# Reading a nanobody interface with a DUF2188 protein

The target is a DUF2188 domain-containing protein, and the sequence used here may be just one domain of it.

Target sequence: MTNKRVVQQRDDGDWEVRKPGSDRASSVTPTQAEGIDRARDILANDGGGELQVRGKNGQIRAQDTIAPGNDPRSSKG

The binding site spans a helix and neighboring strands. The target's helix presents Q32, the nonpolar A33 and I36, and the charged D37, R40 and D41. Its strands contribute L51, V53 and the stretch from R61 to D64.

Starting nanobody: QLQLVESGGGLVQAGGSMRLSCAASRNIFLIFMGWHRQAPGKQRELVAKIIFDDADYADSVKGRFTISRDNTKNTVYLQMNSLKVEDTAVYYCAAGEGINRWSYWGQGTQVTVSS

Co-folded model of the target and the binder:
């Protein structure tokens, strides 16, 4: 099962990091840069996974795989 | 590994313009990219940074410098307008996977602004 977070803009102009299917955002940030940074941290701490970034219109603009960050012996991609 | 190669530096008169380029060896779409500079005898300072659609600038260059990127060429640019003698420095392209966490650096390109 692929761990995944989506970075997208909210109606109020803030950015959110959301796990697909969740009722609540994992994080809300004032800027896209902070949202991307936060999403990378969340994914790295959760054992790695997929980062998706969407534009203001909901279209997928980028997608990348994030490596695990907290295990000195973890190297699965 | 990510390799960065700067180009476009040189000598320019005060008030002039110059564009720096930074070619990356792979896709930079979700990579934090930045330009830093170091003047003689001074500490290296961040000038501009960009990730995805989000760009940010040091106060000293706002309104004069513009960072941009071309993802089809894996290249980041720094357009420098209204150059001042104090902009004289070695300019470095940098990259990282976290905000303000610069893990990869280019060799530097000299920019000299003469009065």
């Amino acid at each position: 099962m692929t761990n995944k977070r989506v970075v997208q803009q909210r109606d109020d102009g803030d950015w959110e990091v959301r796990k697909p299917g969740s009722d609540r955002a994992s994080s809300v940030t004032p800027t896209q840069a902070e949202g991307i940074d936060r999403a990378r941290d969340i994914l790295a701490n959760d054992g790695g996974g997929e980062l998706q970034v969407r534009g203001k219109n909901g279209q997928i603009r980028a997608q990348d795989t994030i490596a695990p960050g907290n295990d000195p012996r973890s190297s699965k991609g | 590994q990510l390799q960065l190669v700067e180009s476009g530096g040189g000598l320019v008169q005060a008030g002039g313009s110059m564009r720096l380029s930074c070619a990356a060896s792979r896709n930079i779409f979700l990579i934090f990219m930045g330009w830093h500079r170091q003047a003689p005898g001074k500490q290296r300072e961040l000038v501009a940074k960009i990730i995805f659609d989000d760009a940010d600038y040091a106060d000293s260059v706002k309104g004069r410098f513009t960072i941009s990127r071309d993802n089809t060429k894996n290249t980041v640019y720094l357009q420098m307008n209204s150059l001042k003698v104090e902009d004289t420095a070695v300019y470095y392209c940098a990259a990282g996977e976290g905000i303000n966490r610069w893990s990869y650096w280019g060799q530097g390109t000299q920019v000299t602004v003469s009065s």

Residues are numbered sequentially along each chain, not by an antibody scheme. In the binder's CDR1, F29 and L30 lie against the strands, while F32 meets the helix. CDR2, with I51, F52, D53 and D54, reaches both surfaces, and CDR3 touches the helix through E97 and I99.

All structures and binding effects here are computed estimates, with no experimental test behind them. Each step mutates the binder, starting from the best design so far.

## 1. D54->R

Q: True or false: compared with the starting design, D54->R changes predicted binding very little.

A: False; predicted binding deteriorates, and the start is retained. Binder D54 rests on target A33 and hydrogen-bonds to the backbone of Q32 and A33. The arginine variant cannot be placed reliably. Aspartate suits the exposed backbone NH groups at the beginning of a helix, where a long, positive side chain probably fits poorly.

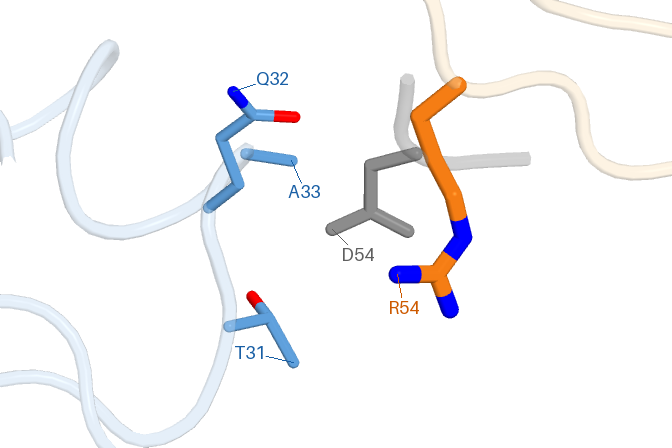
D54->R near target T31, Q32 and A33, with the old side chain gray, the new one orange and target residues blue. Here and below, any dashes link polar atoms that lie close in one sampled model; some don't hold up in repeat predictions, and the text doesn't count them.

## 2. F52->W, E97->T and I99->R

Q: Is binding impaired by F52->W, E97->T and I99->R together?

A: Yes, it is predicted to be impaired, so none is kept. Binder F52 originally touches target Q32, V53, R61 and A62, while E97 and I99 form backbone hydrogen bonds to target R40 and D37, respectively. The variant's binding geometry is uncertain. Tryptophan may crowd the site, but any of the mutations could be responsible.

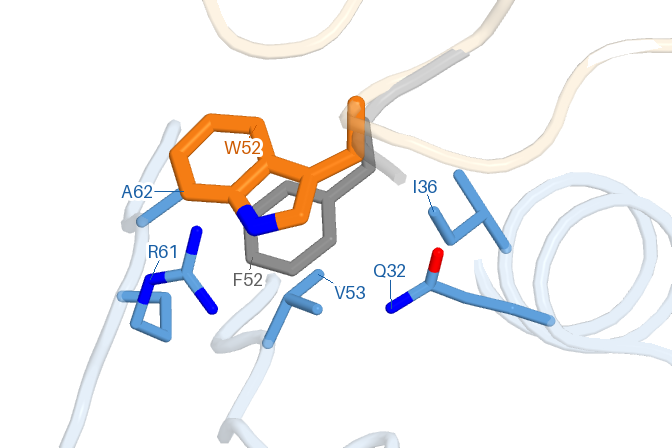
F52->W, overlaid on the earlier pose, among target Q32, I36, V53, R61 and A62.

## 3. E97->D

Q: Does the E97->D variant bind more tightly or more loosely than the best design so far?

A: Neither; it is expected to bind about as well, and E97 stays. Both binder residues make the same backbone hydrogen bond to target R40, which plausibly explains why shortening the side chain matters little.

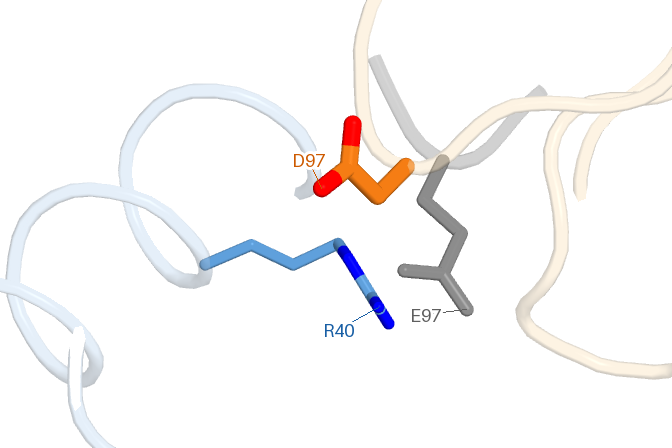
E97->D beside target R40.

## 4. I51->L, F52->N and D54->W

Q: True or false: combining I51->L, F52->N and D54->W makes little difference to binding.

A: False; modeled binding weakens, and the set is dropped. Beforehand, binder I51 covers target A33 and I36, F52 reaches the strands, and D54 bonds to the helix backbone. No dependable pose emerges afterward. Tryptophan cannot accept hydrogen bonds as aspartate does, though its effect is inseparable from the other CDR2 mutations.

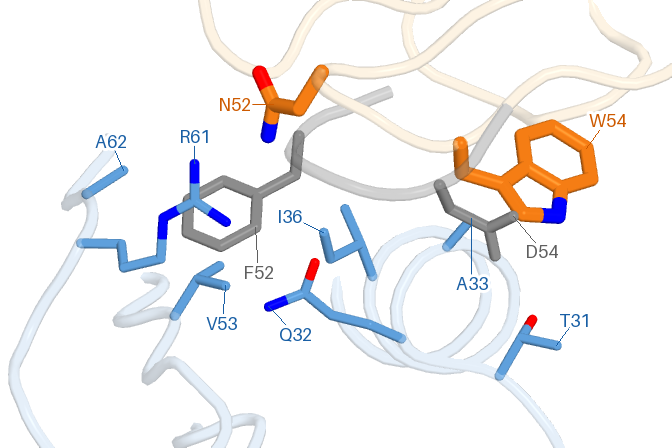
F52->N and D54->W with target Q32, A33, I36, V53, R61 and A62.

## 5. I51->R and I99->N

Q: Do I51->R and I99->N impair binding?

A: Yes, computed binding suffers, so both isoleucines remain. Binder I51 sits against target A33 and I36, and I99 against target D37; the replacements have no trustworthy placement. Burying arginine's charge on a nonpolar patch is a likely cost, and asparagine may add to it by offering less packing surface.

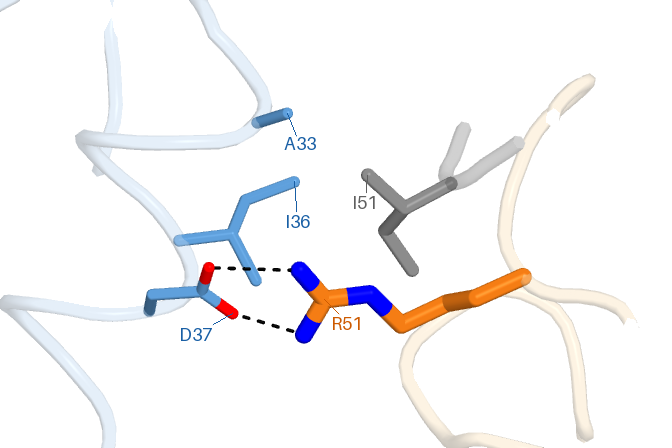
I51->R near target A33, I36 and D37.

## 6. F32->Y and I99->S

Q: With F32->Y and I99->S, does the nanobody bind more tightly or more loosely?

A: More loosely, by prediction, and the start remains the best design so far. Binder F32 leans on target I36 and D37, and I99 also meets D37. The variant's contacts are unresolved. Both mutations bring hydroxyl groups to nonpolar contacts, where shedding water may be costly.

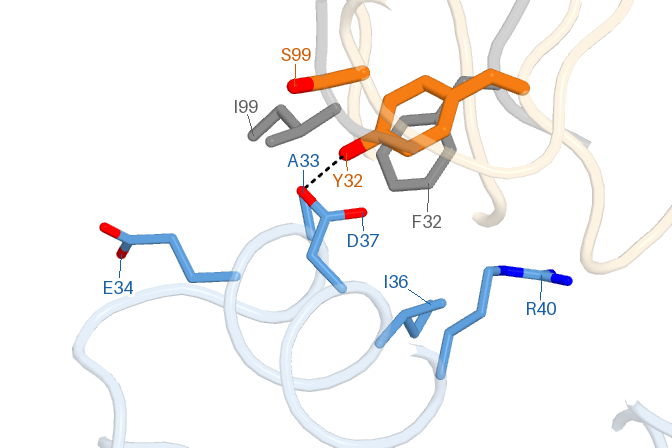
F32->Y and I99->S beside target A33, E34, I36, D37 and R40.

## 7. D54->N and G98->Y

Q: True or false: D54->N with G98->Y leaves binding nearly unchanged.

A: False; predicted binding improves, and both mutations carry forward. Binder G98 only grazes target D37, whereas Y98 lies against target R40 and D41. Binder N54 still touches target A33 and hydrogen-bonds to Q32, but gives up aspartate's bonds to the helix backbone. Binder F32 also loses contact with target I36, and binder D53 its backbone bond to target Q32.

An aromatic ring covering helix surface that glycine cannot reach may outweigh these losses, although neither mutation is tested alone.

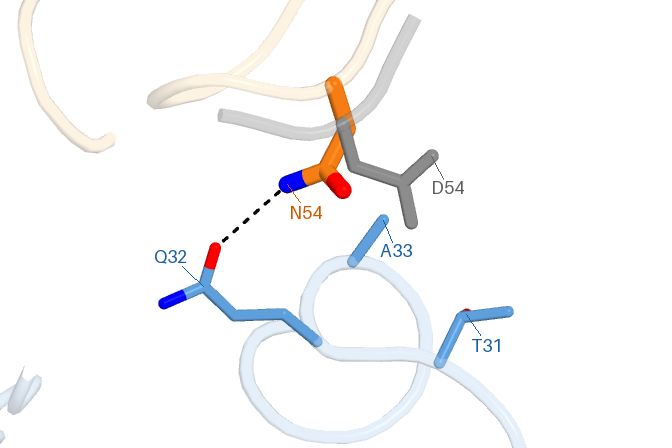
D54->N beside target T31, Q32 and A33.

## 8. F52->Q

Q: Is binding impaired by F52->Q?

A: Not at all; modeled binding is enhanced, and Q52 joins the best design so far. Binder F52 contacts target Q32, V53, R61 and A62. Glutamine keeps Q32 and V53 but exchanges the others for I36. Meanwhile, binder F32 regains target I36, and binder L30 loses target Q63. A slimmer, flexible side chain may fit better between helix and strands than a rigid ring.

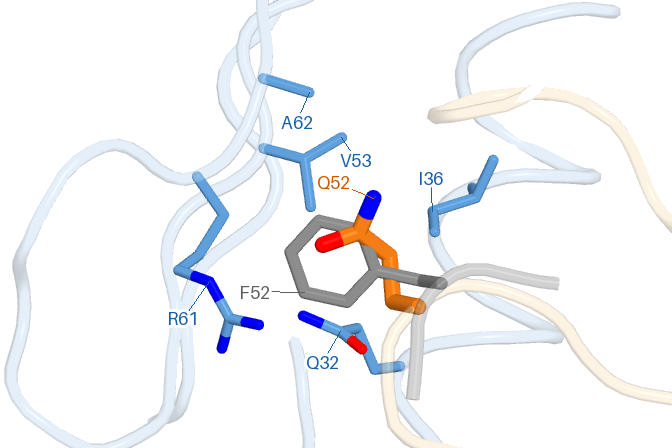
F52->Q among target Q32, I36, V53, R61 and A62.

## 9. N54->D and I99->S

Q: Do N54->D and I99->S make binding tighter or looser than in the best design so far?

A: Looser, according to the prediction, so the pair is discarded. Binder N54 at this stage simply rests on target A33, and aspartate restores the bonds to the helix backbone. Binder S99 retains the backbone bond to target D37 but lacks isoleucine's packing there. Binder Y98 picks up contact with D37, while Q52 loses target Q32. The missing isoleucine surface is a plausible cause, though it is not isolated.

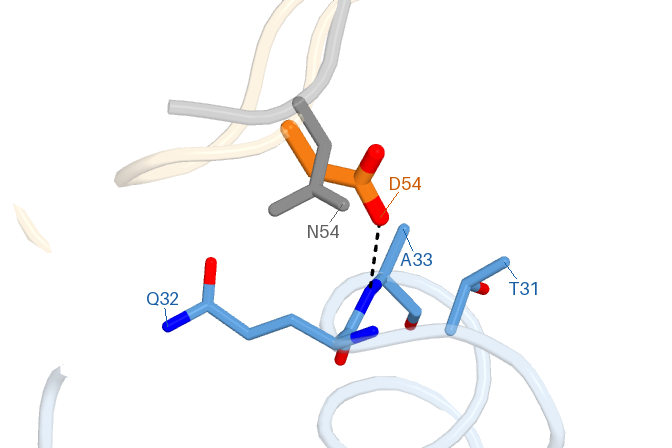
N54->D near target T31, Q32 and A33.

## 10. I99->H

Q: True or false: I99->H alone changes binding very little.

A: False; computed binding deteriorates sharply, and I99 stays. Histidine preserves isoleucine's packing and backbone bond with target D37, adds another hydrogen bond to it, and reaches target A33 and E34. Binder Y98 gains contact with target D37 and a hydrogen bond to D41. However, binder F32 loses target D37, and N54 loses target A33.

The contacts alone do not explain so large a drop. Burying a polar ring and disturbing its neighbors may cost more than the new bonds return.

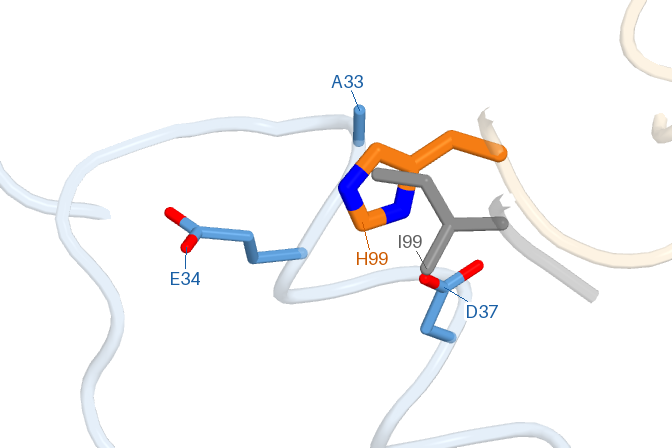
I99->H beside target A33, E34 and D37.

## 11. Y98->H and I99->H

Q: Does pairing Y98->H with I99->H impair binding?

A: Yes, predicted binding is severely impaired, and neither is adopted. Binder Y98 and I99 ordinarily cover target R40, D41 and D37, but this variant has no reliable placement. Since I99->H is already damaging alone, the effect of the smaller ring at 98 remains unclear.

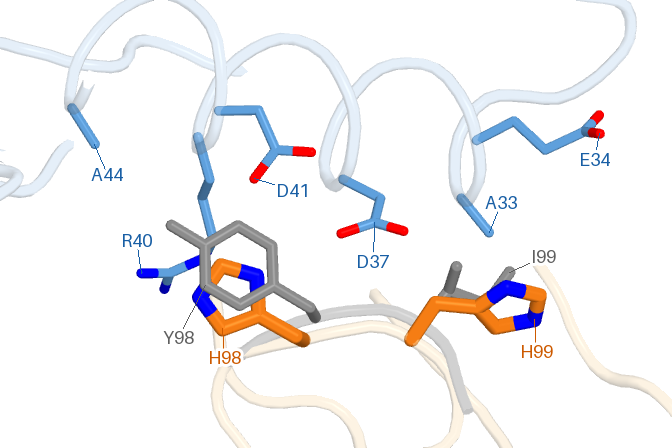
Y98->H and I99->H along target A33, E34, D37, R40, D41 and A44.

## 12. I31->Y and E97->W

Q: Does the variant with I31->Y and E97->W hold the target more tightly or more loosely?

A: Far more loosely in the model, so it is set aside. Binder I31 has no consistent target contact, while E97 both touches target R40 and bonds to it through the backbone. Where the new rings would sit is uncertain. Either might crowd the interface or reshape its loop.

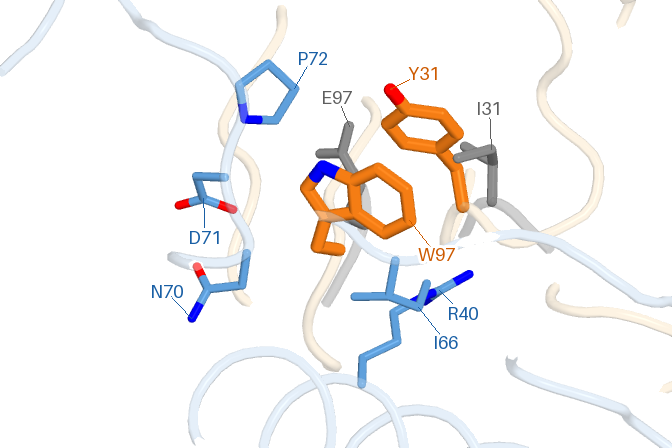
E97->W and I31->Y with target R40, I66, N70, D71 and P72.

## 13. Y98->D and I99->D

Q: True or false: Y98->D and I99->D together hardly affect binding.

A: False; expected binding falls steeply, and both are rejected. Binder Y98 and I99 lie over target R40, D41 and D37, whereas the aspartate variant yields no convincing complex. The mutations shrink the packing surface and probably introduce repulsion from the target's acidic D37 and D41.

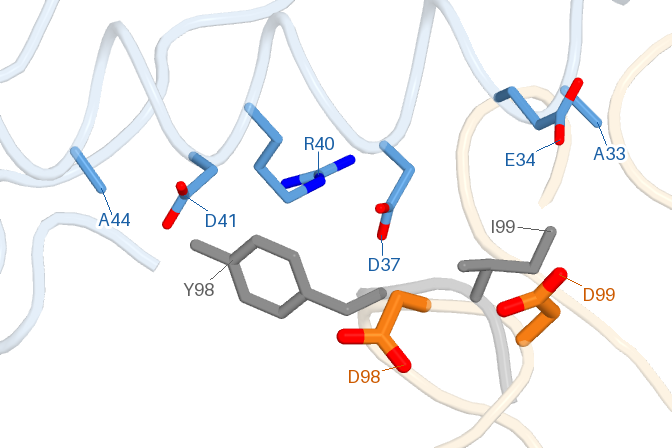
Y98->D and I99->D, overlaid on the earlier pose, near target E34, D37, R40 and D41.

## 14. F32->Y, Q52->L and N54->D

Q: Is binding impaired by F32->Y, Q52->L and N54->D?

A: Yes, greatly so in the prediction, and the best design so far stands. Binder F32 contacts target A33, I36 and D37; tyrosine packs only against D37, while hydrogen-bonding to it and to the A33 backbone. Binder L52 keeps target V53 but trades Q32 and I36 for R61 and A62. Binder D54 merely brushes target Q32 and A33, and I51 loses A33. Together, these shifts suggest looser packing on the helix, for which the new hydrogen bonds do not compensate.

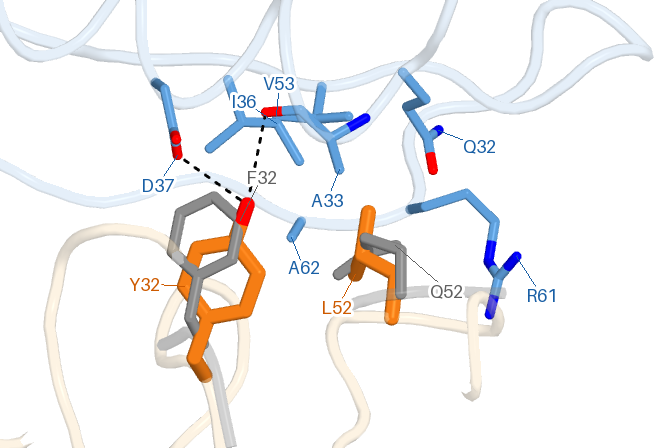
Q52->L and F32->Y among target Q32, A33, I36, D37, V53, R61 and A62.

## 15. L30->Q

Q: Does L30->Q tighten or loosen binding?

A: It loosens modeled binding considerably, so L30 is retained. This binder leucine nestles against target L51, V53, A62 and D64 and makes a backbone hydrogen bond to target R40. With glutamine, no clear binding arrangement emerges. A polar amide is probably a poor match for this largely hydrophobic patch.

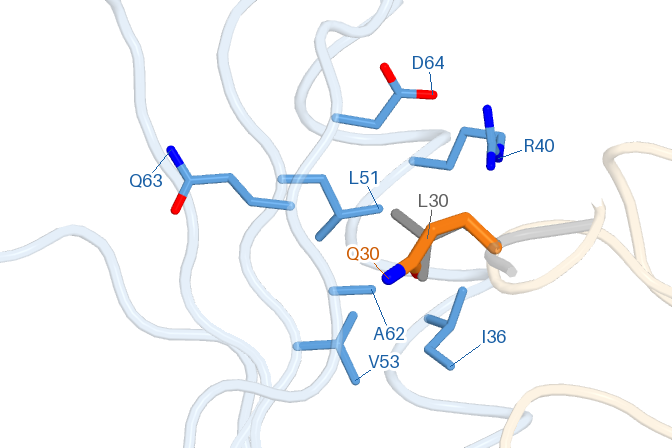
L30->Q, overlaid on the earlier pose, near target R40, L51, V53, A62 and D64.

## 16. L30->H, F32->D and E97->W

Q: True or false: binding is much the same after L30->H, F32->D and E97->W.

A: False; predicted binding is far weaker, and none carries forward. Binder L30 normally fills the strand patch, F32 covers target A33, I36 and D37, and E97 meets target R40. The variant's contacts cannot be assigned. Losing hydrophobic side chains and placing an acid near target D37 could both contribute.

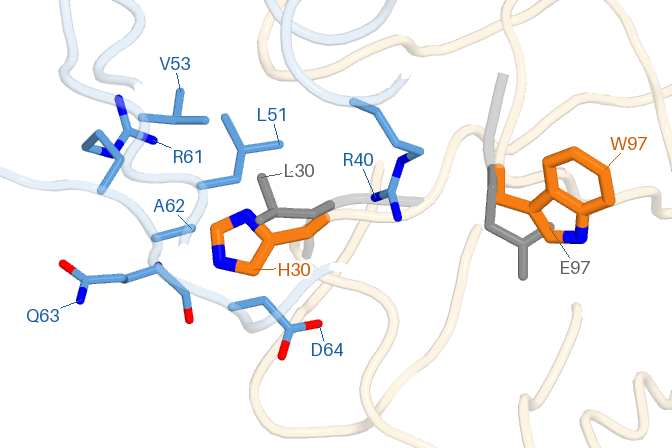
L30->H and E97->W, overlaid on the earlier pose, with target R40, L51, V53, A62 and D64.

## 17. F29->L, N54->D and E97->K

Q: Do F29->L, N54->D and E97->K impair binding?

A: No; computed binding is enhanced, and all three are kept. Binder L29 only skims target A62, on which F29 rests. Binder D54 keeps contact with target A33 and regains hydrogen bonds to the Q32 and A33 backbone. Binder K97 preserves glutamate's packing and backbone bond with target R40, while F32 loses target I36.

Aspartate capping the helix may help, and lysine may complement the helix's acidic residues, although no new salt bridge appears. No single mutation can take the credit, and N54->D also occurs in variants that fare worse.

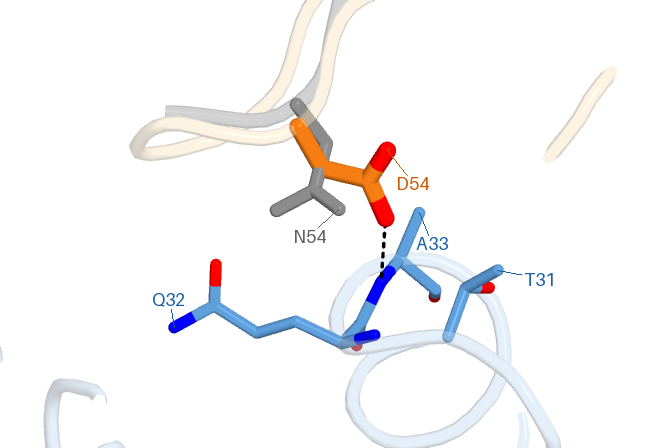
N54->D with target T31, Q32 and A33.

## The resulting design

The overall best comes from step 17 and is predicted to bind far better than the start, with a confidently modeled interface. It carries F29->L, F52->Q, E97->K and G98->Y, with position 54 back at aspartate.

Final sequence: QLQLVESGGGLVQAGGSMRLSCAASRNILLIFMGWHRQAPGKQRELVAKIIQDDADYADSVKGRFTISRDNTKNTVYLQMNSLKVEDTAVYYCAAGKYINRWSYWGQGTQVTVSS

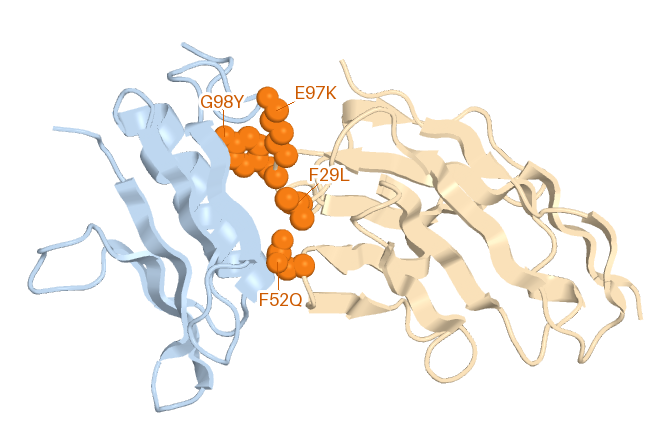
The whole final complex, with the target pale blue, the binder pale orange and side chains that differ from the start as orange spheres.

## What this target wants from a binder

The predictions favor a nonpolar core: binder L30 on the target's strand patch, with F32, I51 and I99 around target A33, I36 and D37. Single mutations support L30 and I99 most directly. Tyrosine at binder position 98 appears to extend this surface usefully over target R40 and D41.

In CDR2, they favor glutamine over phenylalanine at 52 and a small hydrogen-bond acceptor at 54, beside binder D53's salt bridge to target R61. Binder position 97 holds target R40 through its backbone and accommodates either charge.

The predictions argue against polar replacements at binder positions 30 and 99, and against arginine at 54. On the weaker evidence of combined mutations, they also disfavor tyrosine or aspartate at 32, arginine at 51, tryptophan at 97 and acids facing target D37 and D41. Extra hydrogen bonds appear to be a poor trade when they disturb packing on the helix.